# Designing a nanobody against a CesT family chaperone

The target is a Tir chaperone protein (CesT) family protein from Succinivibrio dextrinosolvens, possibly a single domain of it.

Target sequence: MNEQELVEAFGKRIGLPGLSLGDEQCCAVTFDQDEVIIDHENNHLFLFSELGSASGHEKLYTTMLEANHLGQSSGFGSIGLDPERGCFTLTRVLVGPYDLKLFTEQVSLFVKNVRYWKRYLTEN

The binder is a nanobody (VHH) of 114 residues.

Starting sequence: QVQLVETGGGLVQPGGSLRLSCTASGFTLNAYYMTWYRQAPGKQRELVAVIRTYTGRINYTDSVRGRFTISRDNTKNMVYLQMNSLKPEDTAVYYCNVNGNTSWGQGTQVTVSS

Predicted structure:
Amino acid sequence: MNEQELVEAFGKRIGLPGLSLGDEQCCAVTFDQDEVIIDHENNHLFLFSELGSASGHEKLYTTMLEANHLGQSSGFGSIGLDPERGCFTLTRVLVGPYDLKLFTEQVSLFVKNVRYWKRYLTEN
Amino acid sequence: QVQLVETGGGLVQPGGSLRLSCTASGFTLNAYYMTWYRQAPGKQRELVAVIRTYTGRINYTDSVRGRFTISRDNTKNMVYLQMNSLKPEDTAVYYCNVNGNTSWGQGTQVTVSS
Repeated sequence: MNEQELVEAFGKRIGLPGLSLGDEQCCAVTFDQDEVIIDHENNHLFLFSELGSASGHEKLYTTMLEANHLGQSSGFGSIGLDPERGCFTLTRVLVGPYDLKLFTEQVSLFVKNVRYWKRYLTEN
Repeated sequence: QVQLVETGGGLVQPGGSLRLSCTASGFTLNAYYMTWYRQAPGKQRELVAVIRTYTGRINYTDSVRGRFTISRDNTKNMVYLQMNSLKPEDTAVYYCNVNGNTSWGQGTQVTVSS
């Protein structure tokens, strides 16, 4: 299935039957208080979420780099620093062929890591 | 609730330029992507341009690529559409949107006529 079909099927699976990439080629899904952007560019799907302010957390940069090492504490994604907005971000790139069950698991893992790192930033 | 206010439309001759502005307010979520749409009489609303705030990536519909430029101002929570080399086919009401919100503003009329 292609990216459009995958996102639509995912939406139906999670109880959001209107979910679609649409003409924008992106959409937002909220899991409780955590917003995830699903973004389609060329042959890639990107999962994206903002983790929180990086202001006052400069000593966590090494921790974030260690979390990215082999994807071990980033859920196989990338923790980044948006210099313009001054925040940490989490991004994961997915490529086809796509499987709805696997995609659902990948989104679940992504949200789990978003929640972990948001909490980590609040507590540290 | 999201409130969208489009301004900057008007009547111009073919080949002319206009700059549209959109102010978005009243939303509790971050603005992750901002979009311009247009609707000509008797036609469906169509995408013109989208900017993703988190990457800066921009996409245009083919008919405006190279002529229109979308941009934003984070400090004022505004999005712009610079329209150059305007054609009669660009005549429409232009609408902005944030994060695919279902609420729409009144739009701003752009008329390109000789």

The site spans several strands and nearby loops of the target. It combines acidic residues (D23, E24, E35, D39, E41, E50) with nonpolar ones (C26, C27, A28, I37, F46, F48) and the basic R85. Both chains are numbered sequentially, with no antibody numbering scheme.

All structures and effects described here come from computer prediction, not from experiment. Each step applies mutations to the reference, the best binder so far, which at first is the starting sequence.

## Step 1: Y32F

True or false: Y32F strengthens predicted binding to the target.

Result: False; predicted binding is essentially unchanged. In CDR1, Y32 rests against the target's E35, I37 and F48. Phenylalanine keeps these contacts and also reaches E50, so the hydroxyl appears dispensable in this setting. The reference keeps Y32.

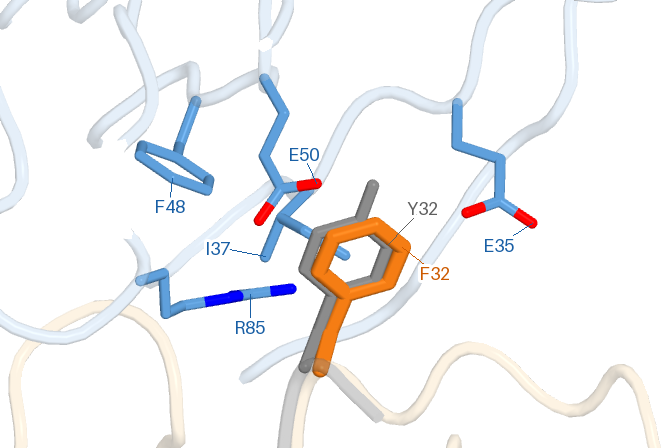
Y32F beside the target's E35, I37, F48 and E50, with the old side chain gray, the new one orange and target residues blue. The close-ups each come from a single predicted structure, whose polar contacts are dashed; the text follows the consensus of the predictions, so the two can differ.

## Step 2: L29Q/Y33R

Does L29Q/Y33R, in CDR1, reduce the binder's predicted affinity?

Result: No, it leaves it about as it is. L29 only grazes the target's E35, whereas glutamine hydrogen-bonds to E35 and the backbone of E50. Y33 lies against the target's E24, C26 and C27, while arginine forms salt bridges with E24 and D39. However, the binder shifts, and its R52 and T53 lose hydrogen bonds, which may cancel the gains. Neither mutation is kept.

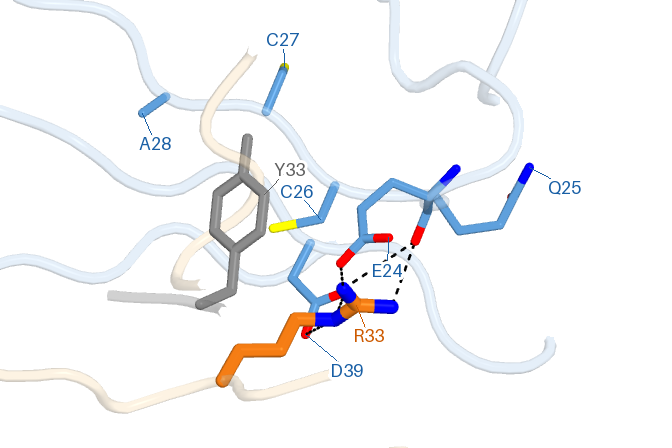
Y33R with the target's E24, C26, C27 and D39.

## Step 3: Y32L

What would you expect if Y32L were applied to the binder?

Result: Expect roughly unchanged binding. Leucine still covers the target's I37 and F48, trading contact with E35 for E50. An aromatic ring does not seem necessary on this nonpolar patch. The reference stands.

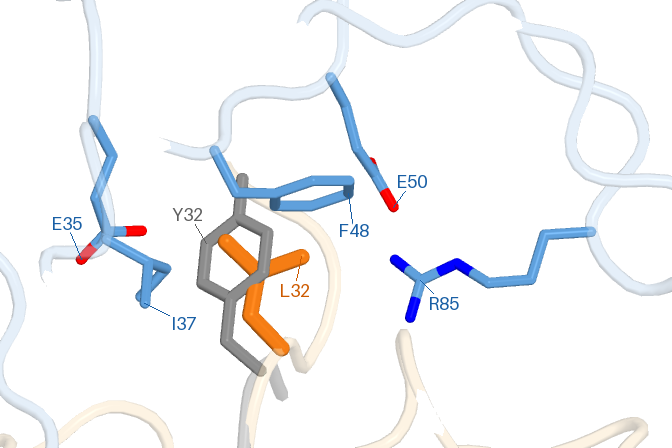
Y32L near the target's E35, I37, F48 and E50.

## Step 4: Y32A/G100R

A colleague thinks Y32A/G100R is predicted to bind more poorly than the reference. Is that so?

Result: No, it is predicted to bind more strongly. Alanine retains only the contact with the target's I37. In CDR3, G100 has no lasting contact, but arginine forms a salt bridge with the target's E24 and hydrogen-bonds to the backbone of S20 and C26. The binder's N99 also gains a hydrogen bond to the target's E35.

A long, positive side chain suits this acidic edge and plausibly explains the gain, though the pair does not separate the two effects. Both mutations enter the reference.

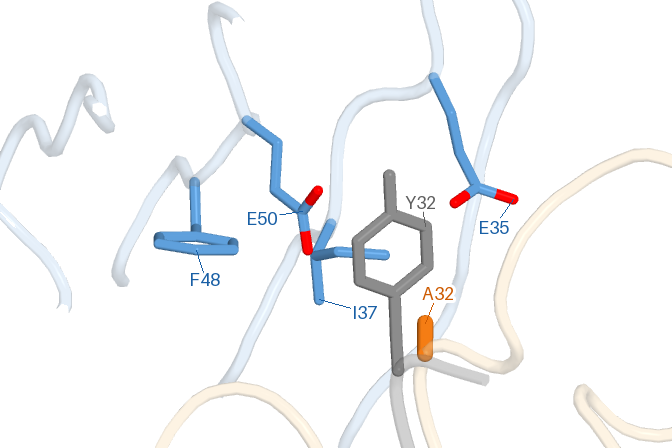
Y32A with the target's E35, I37, F48 and E50.

## Step 5: R100D

Compared with the reference, does R100D have improved predicted binding?

Result: No, predicted binding declines. Aspartate loses arginine's salt bridge and backbone hydrogen bonds, and puts a negative charge beside the target's E24. Lost attraction and added repulsion probably both contribute. R100 stays.

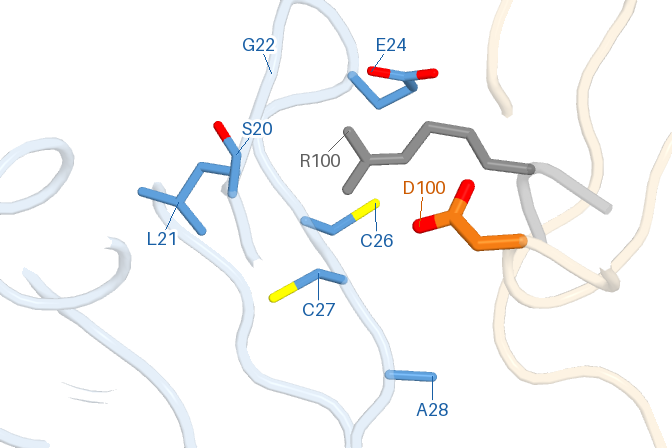
R100D among the target's S20, L21, E24 and C26.

## Step 6: Y33I

True or false: Y33I strengthens predicted binding.

Result: True, and the predicted improvement is large. Isoleucine sits on the target's C26 and C27, just as tyrosine does in the reference. Nearby, the binder's R52 gains contact with the target's C26 and its Y54 with F46, while its R57 loses a salt bridge to D39.

The contacts alone hardly explain so large an effect. A compact, branched side chain may fit the cysteines better and let CDR2 settle closer. Y33I joins the reference.

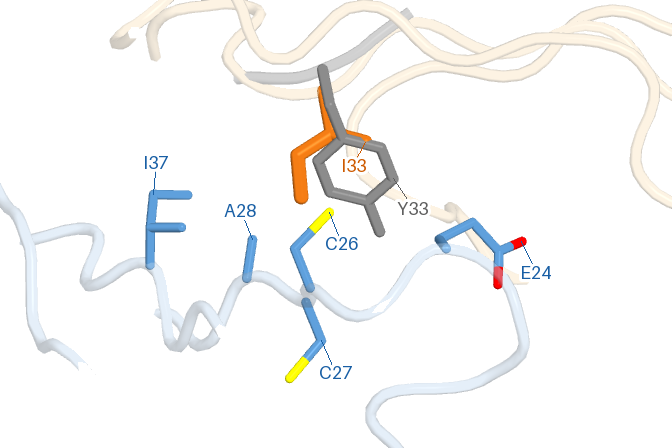
Y33I near the target's C26, C27, A28 and I37.

## Step 7: R52Y/N99Q

Does R52Y/N99Q reduce the binder's predicted affinity?

Result: Yes, predicted affinity falls sharply. In the reference, R52 of CDR2 forms a salt bridge with the target's D39 and hydrogen-bonds to the backbone of E24 and Q25. N99 of CDR3 touches the target's A28 and hydrogen-bonds to E35.

The variant cannot be placed reliably on the target, so its new contacts are unknown. Losing the charge at 52, lengthening the side chain at 99, or both could be responsible. Both mutations are dropped.

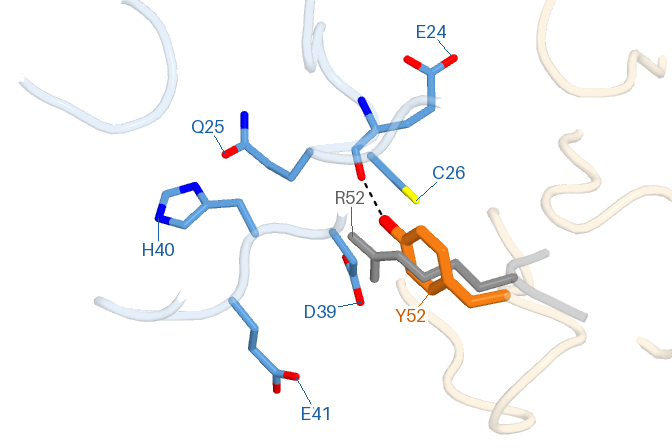
R52Y with the target's E24, Q25, C26 and D39.

## Step 8: L29F

What would you expect from applying L29F?

Result: Expect about the same binding. L29 now leans on the target's E35, while phenylalanine makes no consistent contact. Losing that contact at little cost suggests a peripheral position. L29 remains.

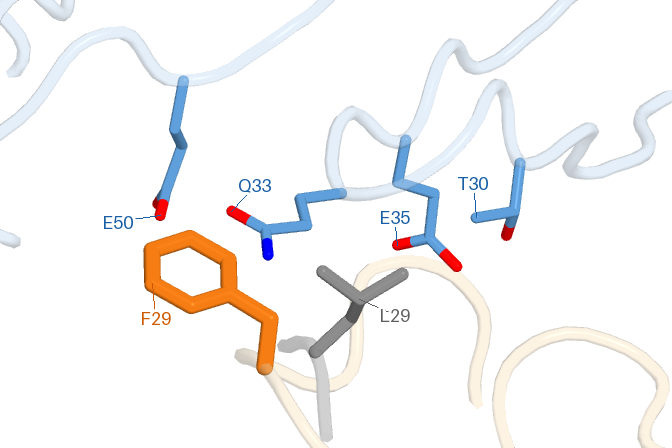
L29F near the target's T30, Q33, E35 and E50.

## Step 9: N99L

Is a colleague right to expect N99L to bind more poorly than the reference?

Result: Yes, it is predicted to bind much more poorly. Leucine touches the target's C26, C27, A28 and I37, but cannot keep asparagine's hydrogen bond to E35. CDR1 suffers too: the binder's L29, N30 and I33 lose contacts with the target's E35, E50 and C27, respectively.

The position seems to favor a small polar side chain, with added nonpolar contact a poor substitute. N99 is retained.

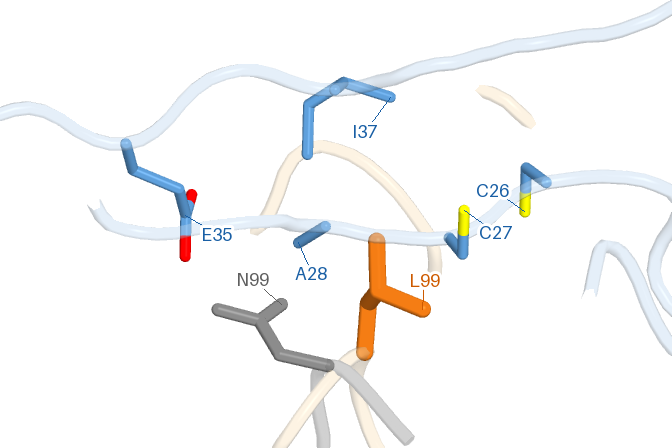
N99L beside the target's C26, C27, A28, E35 and I37.

## Step 10: N30R/A32Y

Does the N30R/A32Y version improve on the reference's predicted binding?

Result: Yes, predicted binding improves. In CDR1, N30 hydrogen-bonds to the target's E50. Arginine turns this into a salt bridge, though it also lies against the target's similarly charged R85. Where alanine touches only the target's I37, the restored tyrosine also covers E35, F48 and E50, and hydrogen-bonds to E50.

Charge pairing and fuller packing could each help, and their shares are unknown. Both mutations are carried forward.

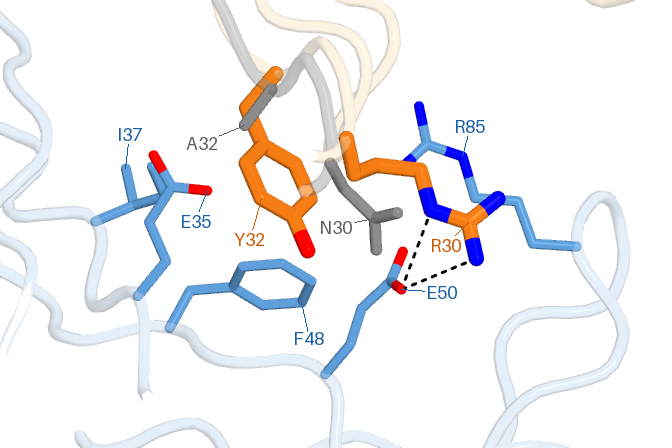
N30R and A32Y with the target's E35, I37, F48, E50 and R85.

## Step 11: R52K/T53D

True or false: R52K/T53D, in CDR2, strengthens predicted binding.

Result: False; the prediction is essentially level. Lysine preserves the salt bridge to the target's D39, adds one to E41, and hydrogen-bonds to the backbone of Q25 in place of E24. Aspartate replaces threonine's hydrogen bond to the target's R85 with a salt bridge. These exposed charge pairs may gain little over contact with water. The reference is unchanged.

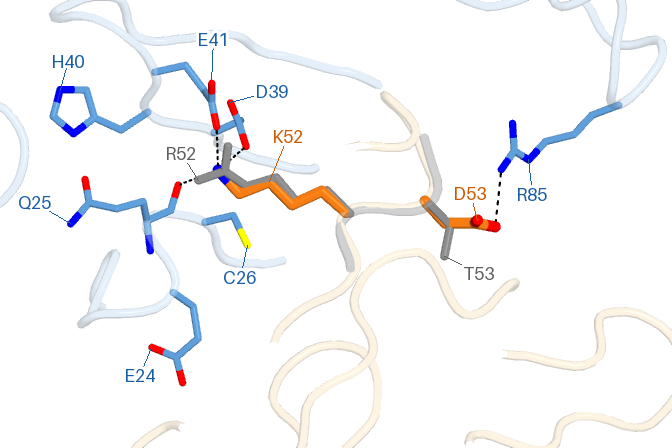
R52K and T53D with the target's E24, Q25, D39, E41 and R85.

## Step 12: L29Y

Does L29Y reduce predicted affinity?

Result: No, it stays much the same. Tyrosine rests on the target's E35 as leucine does, again suggesting that position 29 is tolerant. The mutation is not adopted.

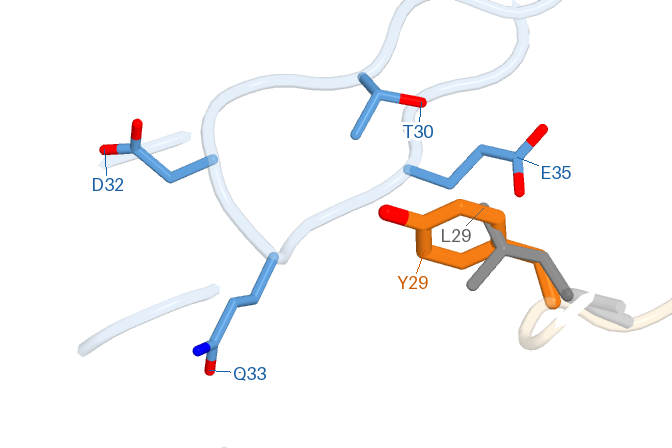
L29Y near the target's T30, D32, Q33 and E35.

## Step 13: R30N/I33F

What would you expect if R30N/I33F were applied?

Result: Expect weaker binding. Asparagine returns to a hydrogen bond with the target's E50, giving up the salt bridge. Phenylalanine touches the target's C26 and C27 like isoleucine, but the binder's Y54 loses contact with F46 and its Y32 loses the hydrogen bond to E50.

A ring at 33 may again hold neighboring residues away, as step 6 suggests, although the lost charge could matter too. R30 and I33 stay.

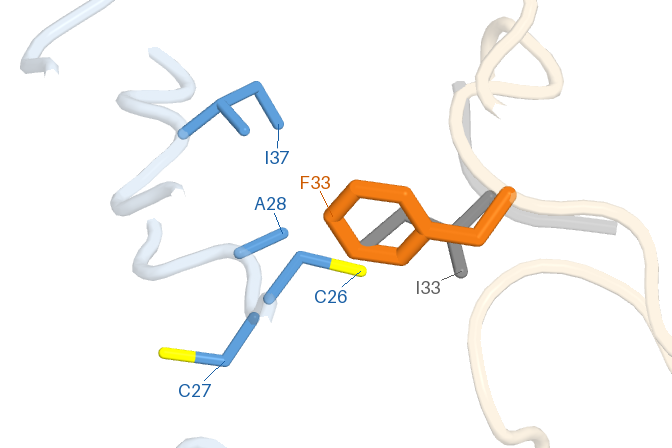
I33F with the target's C26, C27, A28 and I37.

## Step 14: T53D/R57K

A colleague expects T53D/R57K to bind more poorly than the reference. Do the predictions agree?

Result: No, predicted binding is comparable. Aspartate again forms a salt bridge with the target's R85, where threonine offers a hydrogen bond. Lysine at 57, also in CDR2, reproduces arginine's packing and salt bridge with the target's E41. Both partners remain engaged, which probably explains the tie. Neither mutation is kept.

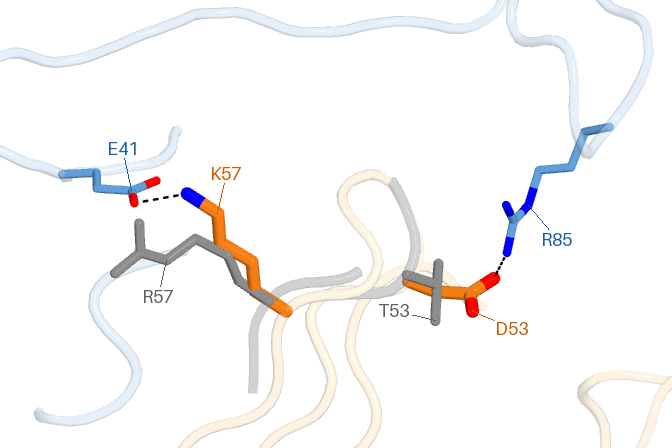
T53D and R57K with the target's E41 and R85.

## Step 15: Y54F

Against the reference, does Y54F show improved predicted binding?

Result: No, predicted binding drops. In CDR2, Y54 lies against the target's I37, D39, F46 and F48, and hydrogen-bonds to D39. Phenylalanine loses that bond and the F46 contact, and the binder's R52 no longer packs against D39.

Unlike the hydroxyl removed in step 1, this one has a bonding partner and seems to hold the ring in place. Y54 stays.

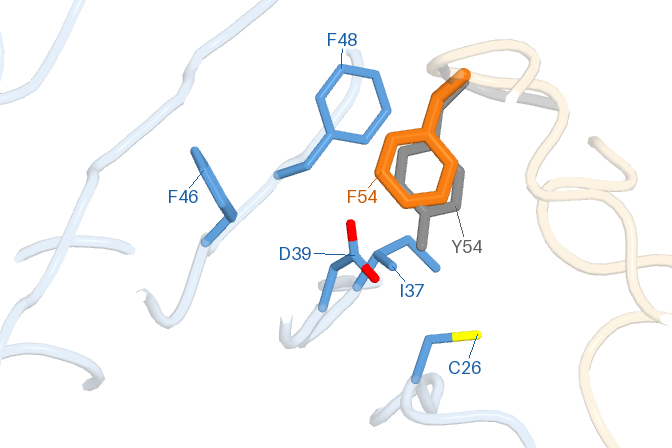
Y54F among the target's I37, D39, F46 and F48.

## Step 16: R52K/R57K

True or false: R52K/R57K strengthens predicted binding.

Result: False; predicted binding hardly moves. The lysines maintain the salt bridges to the target's D39 and E41. Hydrogen bonds from position 52 to the target's E24 backbone and from the binder's N99 to E35 disappear.

Positive charge thus seems to matter more here than which residue supplies it. The tie also suggests that the setback in step 9 involves more than N99's lost bond. The reference keeps both arginines.

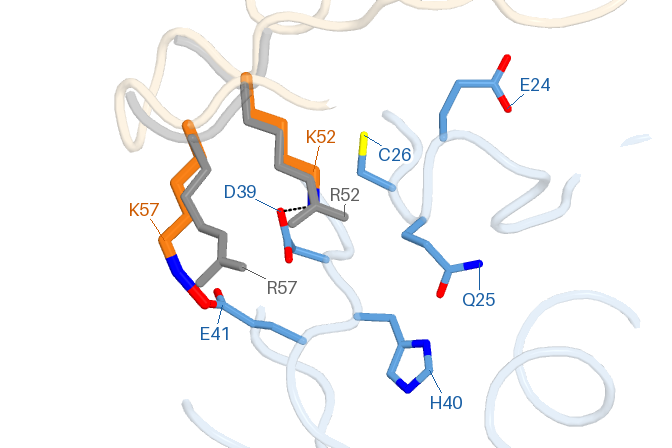
R52K and R57K with the target's E24, C26, D39 and E41.

## Step 17: R100L

Does R100L reduce the binder's predicted affinity?

Result: Yes, the predicted loss is large. R100 forms a salt bridge with the target's E24 and hydrogen-bonds to S20 and to the backbone of S20, L21 and C26. Leucine merely rests on E24, C26 and C27.

Since leucine brings no repelling charge, this and step 5 together suggest that arginine's polar network is itself valuable. R100 is retained.

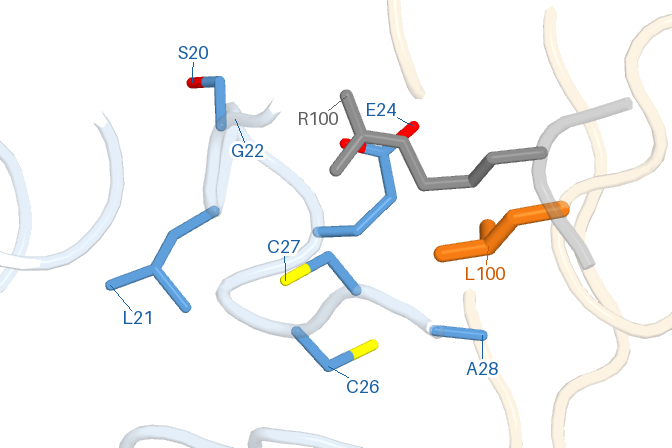
R100L beside the target's S20, L21, E24, C26 and C27.

## Step 18: R52K

What would you expect from R52K alone?

Result: Expect roughly unchanged binding. Lysine gives up the hydrogen bond to the target's E24 backbone, but keeps the C26 contact and the D39 salt bridge, and also pairs with E41. As in steps 11 and 16, either basic residue appears to serve. R52 remains.

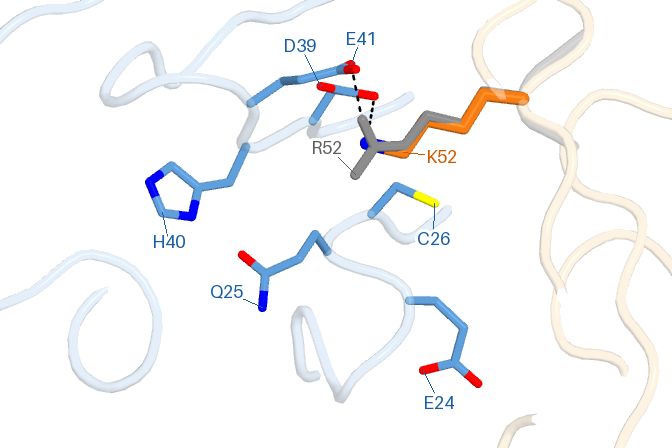
R52K near the target's E24, C26, D39 and E41.

## Step 19: R52L/Y54F

Is a colleague right to expect R52L/Y54F to bind more poorly than the reference?

Result: Yes, predicted binding is far weaker. Leucine still touches the target's C26 and D39 but loses arginine's salt bridge and backbone hydrogen bond. Phenylalanine loses the hydrogen bond to D39 and contacts only F48. The binder's R57 swaps its salt bridge from the target's E41 to D39, apparently without compensating.

The drop exceeds that of Y54F alone, suggesting an added cost from removing the charge at 52. Neither mutation is kept.

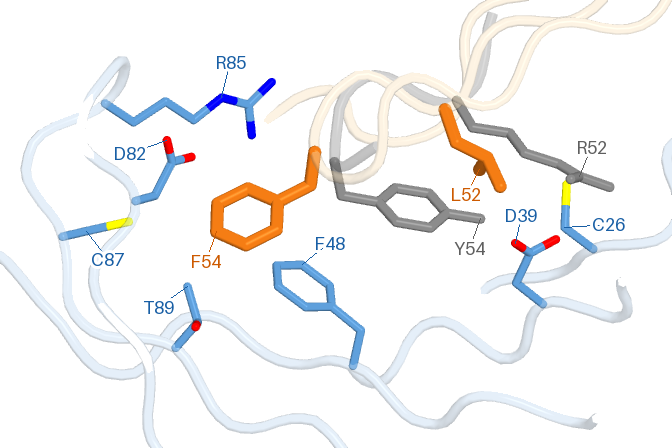
R52L and Y54F with the target's C26, D39 and F48.

## The final design

The best design overall is the reference from step 10. It differs from the start by N30R/Y33I/G100R, with position 32 back to tyrosine. Its interface is modelled with confidence, and its predicted binding is far stronger than the starting design's.

Final sequence: QVQLVETGGGLVQPGGSLRLSCTASGFTLRAYIMTWYRQAPGKQRELVAVIRTYTGRINYTDSVRGRFTISRDNTKNMVYLQMNSLKPEDTAVYYCNVNRNTSWGQGTQVTVSS

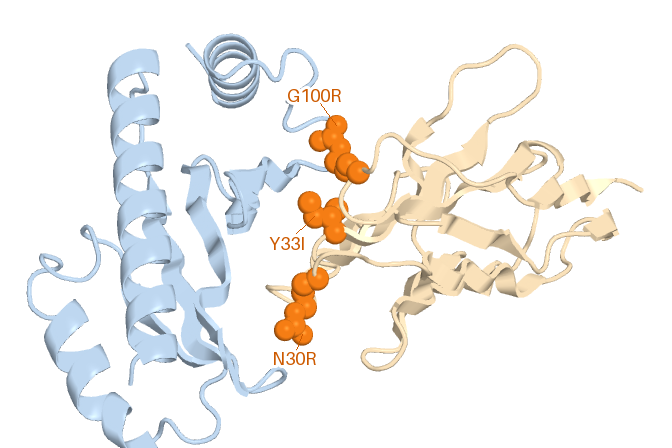
The final complex, with the target pale blue, the binder pale orange and side chains that differ from the start as orange spheres.

## What this target wants from a binder

The predictions favor positive charges facing the target's acidic residues, around closely fitted nonpolar contacts. On the binder, that means arginine at 100 for the target's E24 and nearby backbone, and arginine or lysine at 52 and 57 for D39 and E41. Arginine at 30, facing the target's E50, is favored in combination with tyrosine at 32.

They also favor compact isoleucine at 33 over the target's C26 and C27, tyrosine at 54 to cover I37, F46 and F48 while bonding to D39, and small, polar asparagine at 99 near E35. Position 29 tolerates varied side chains, 32 accepts phenylalanine or leucine in the starting design, and 53 accepts threonine or aspartate opposite the target's R85.

The predictions argue against aspartate or leucine at 100, leucine at 99, an aromatic ring at 33 and removal of the hydroxyl at 54. Uncharged residues at 52 also look unfavorable, though they appear only alongside other mutations. Extra salt bridges or nonpolar contacts do not by themselves improve predicted binding, particularly when they disturb contacts already in place.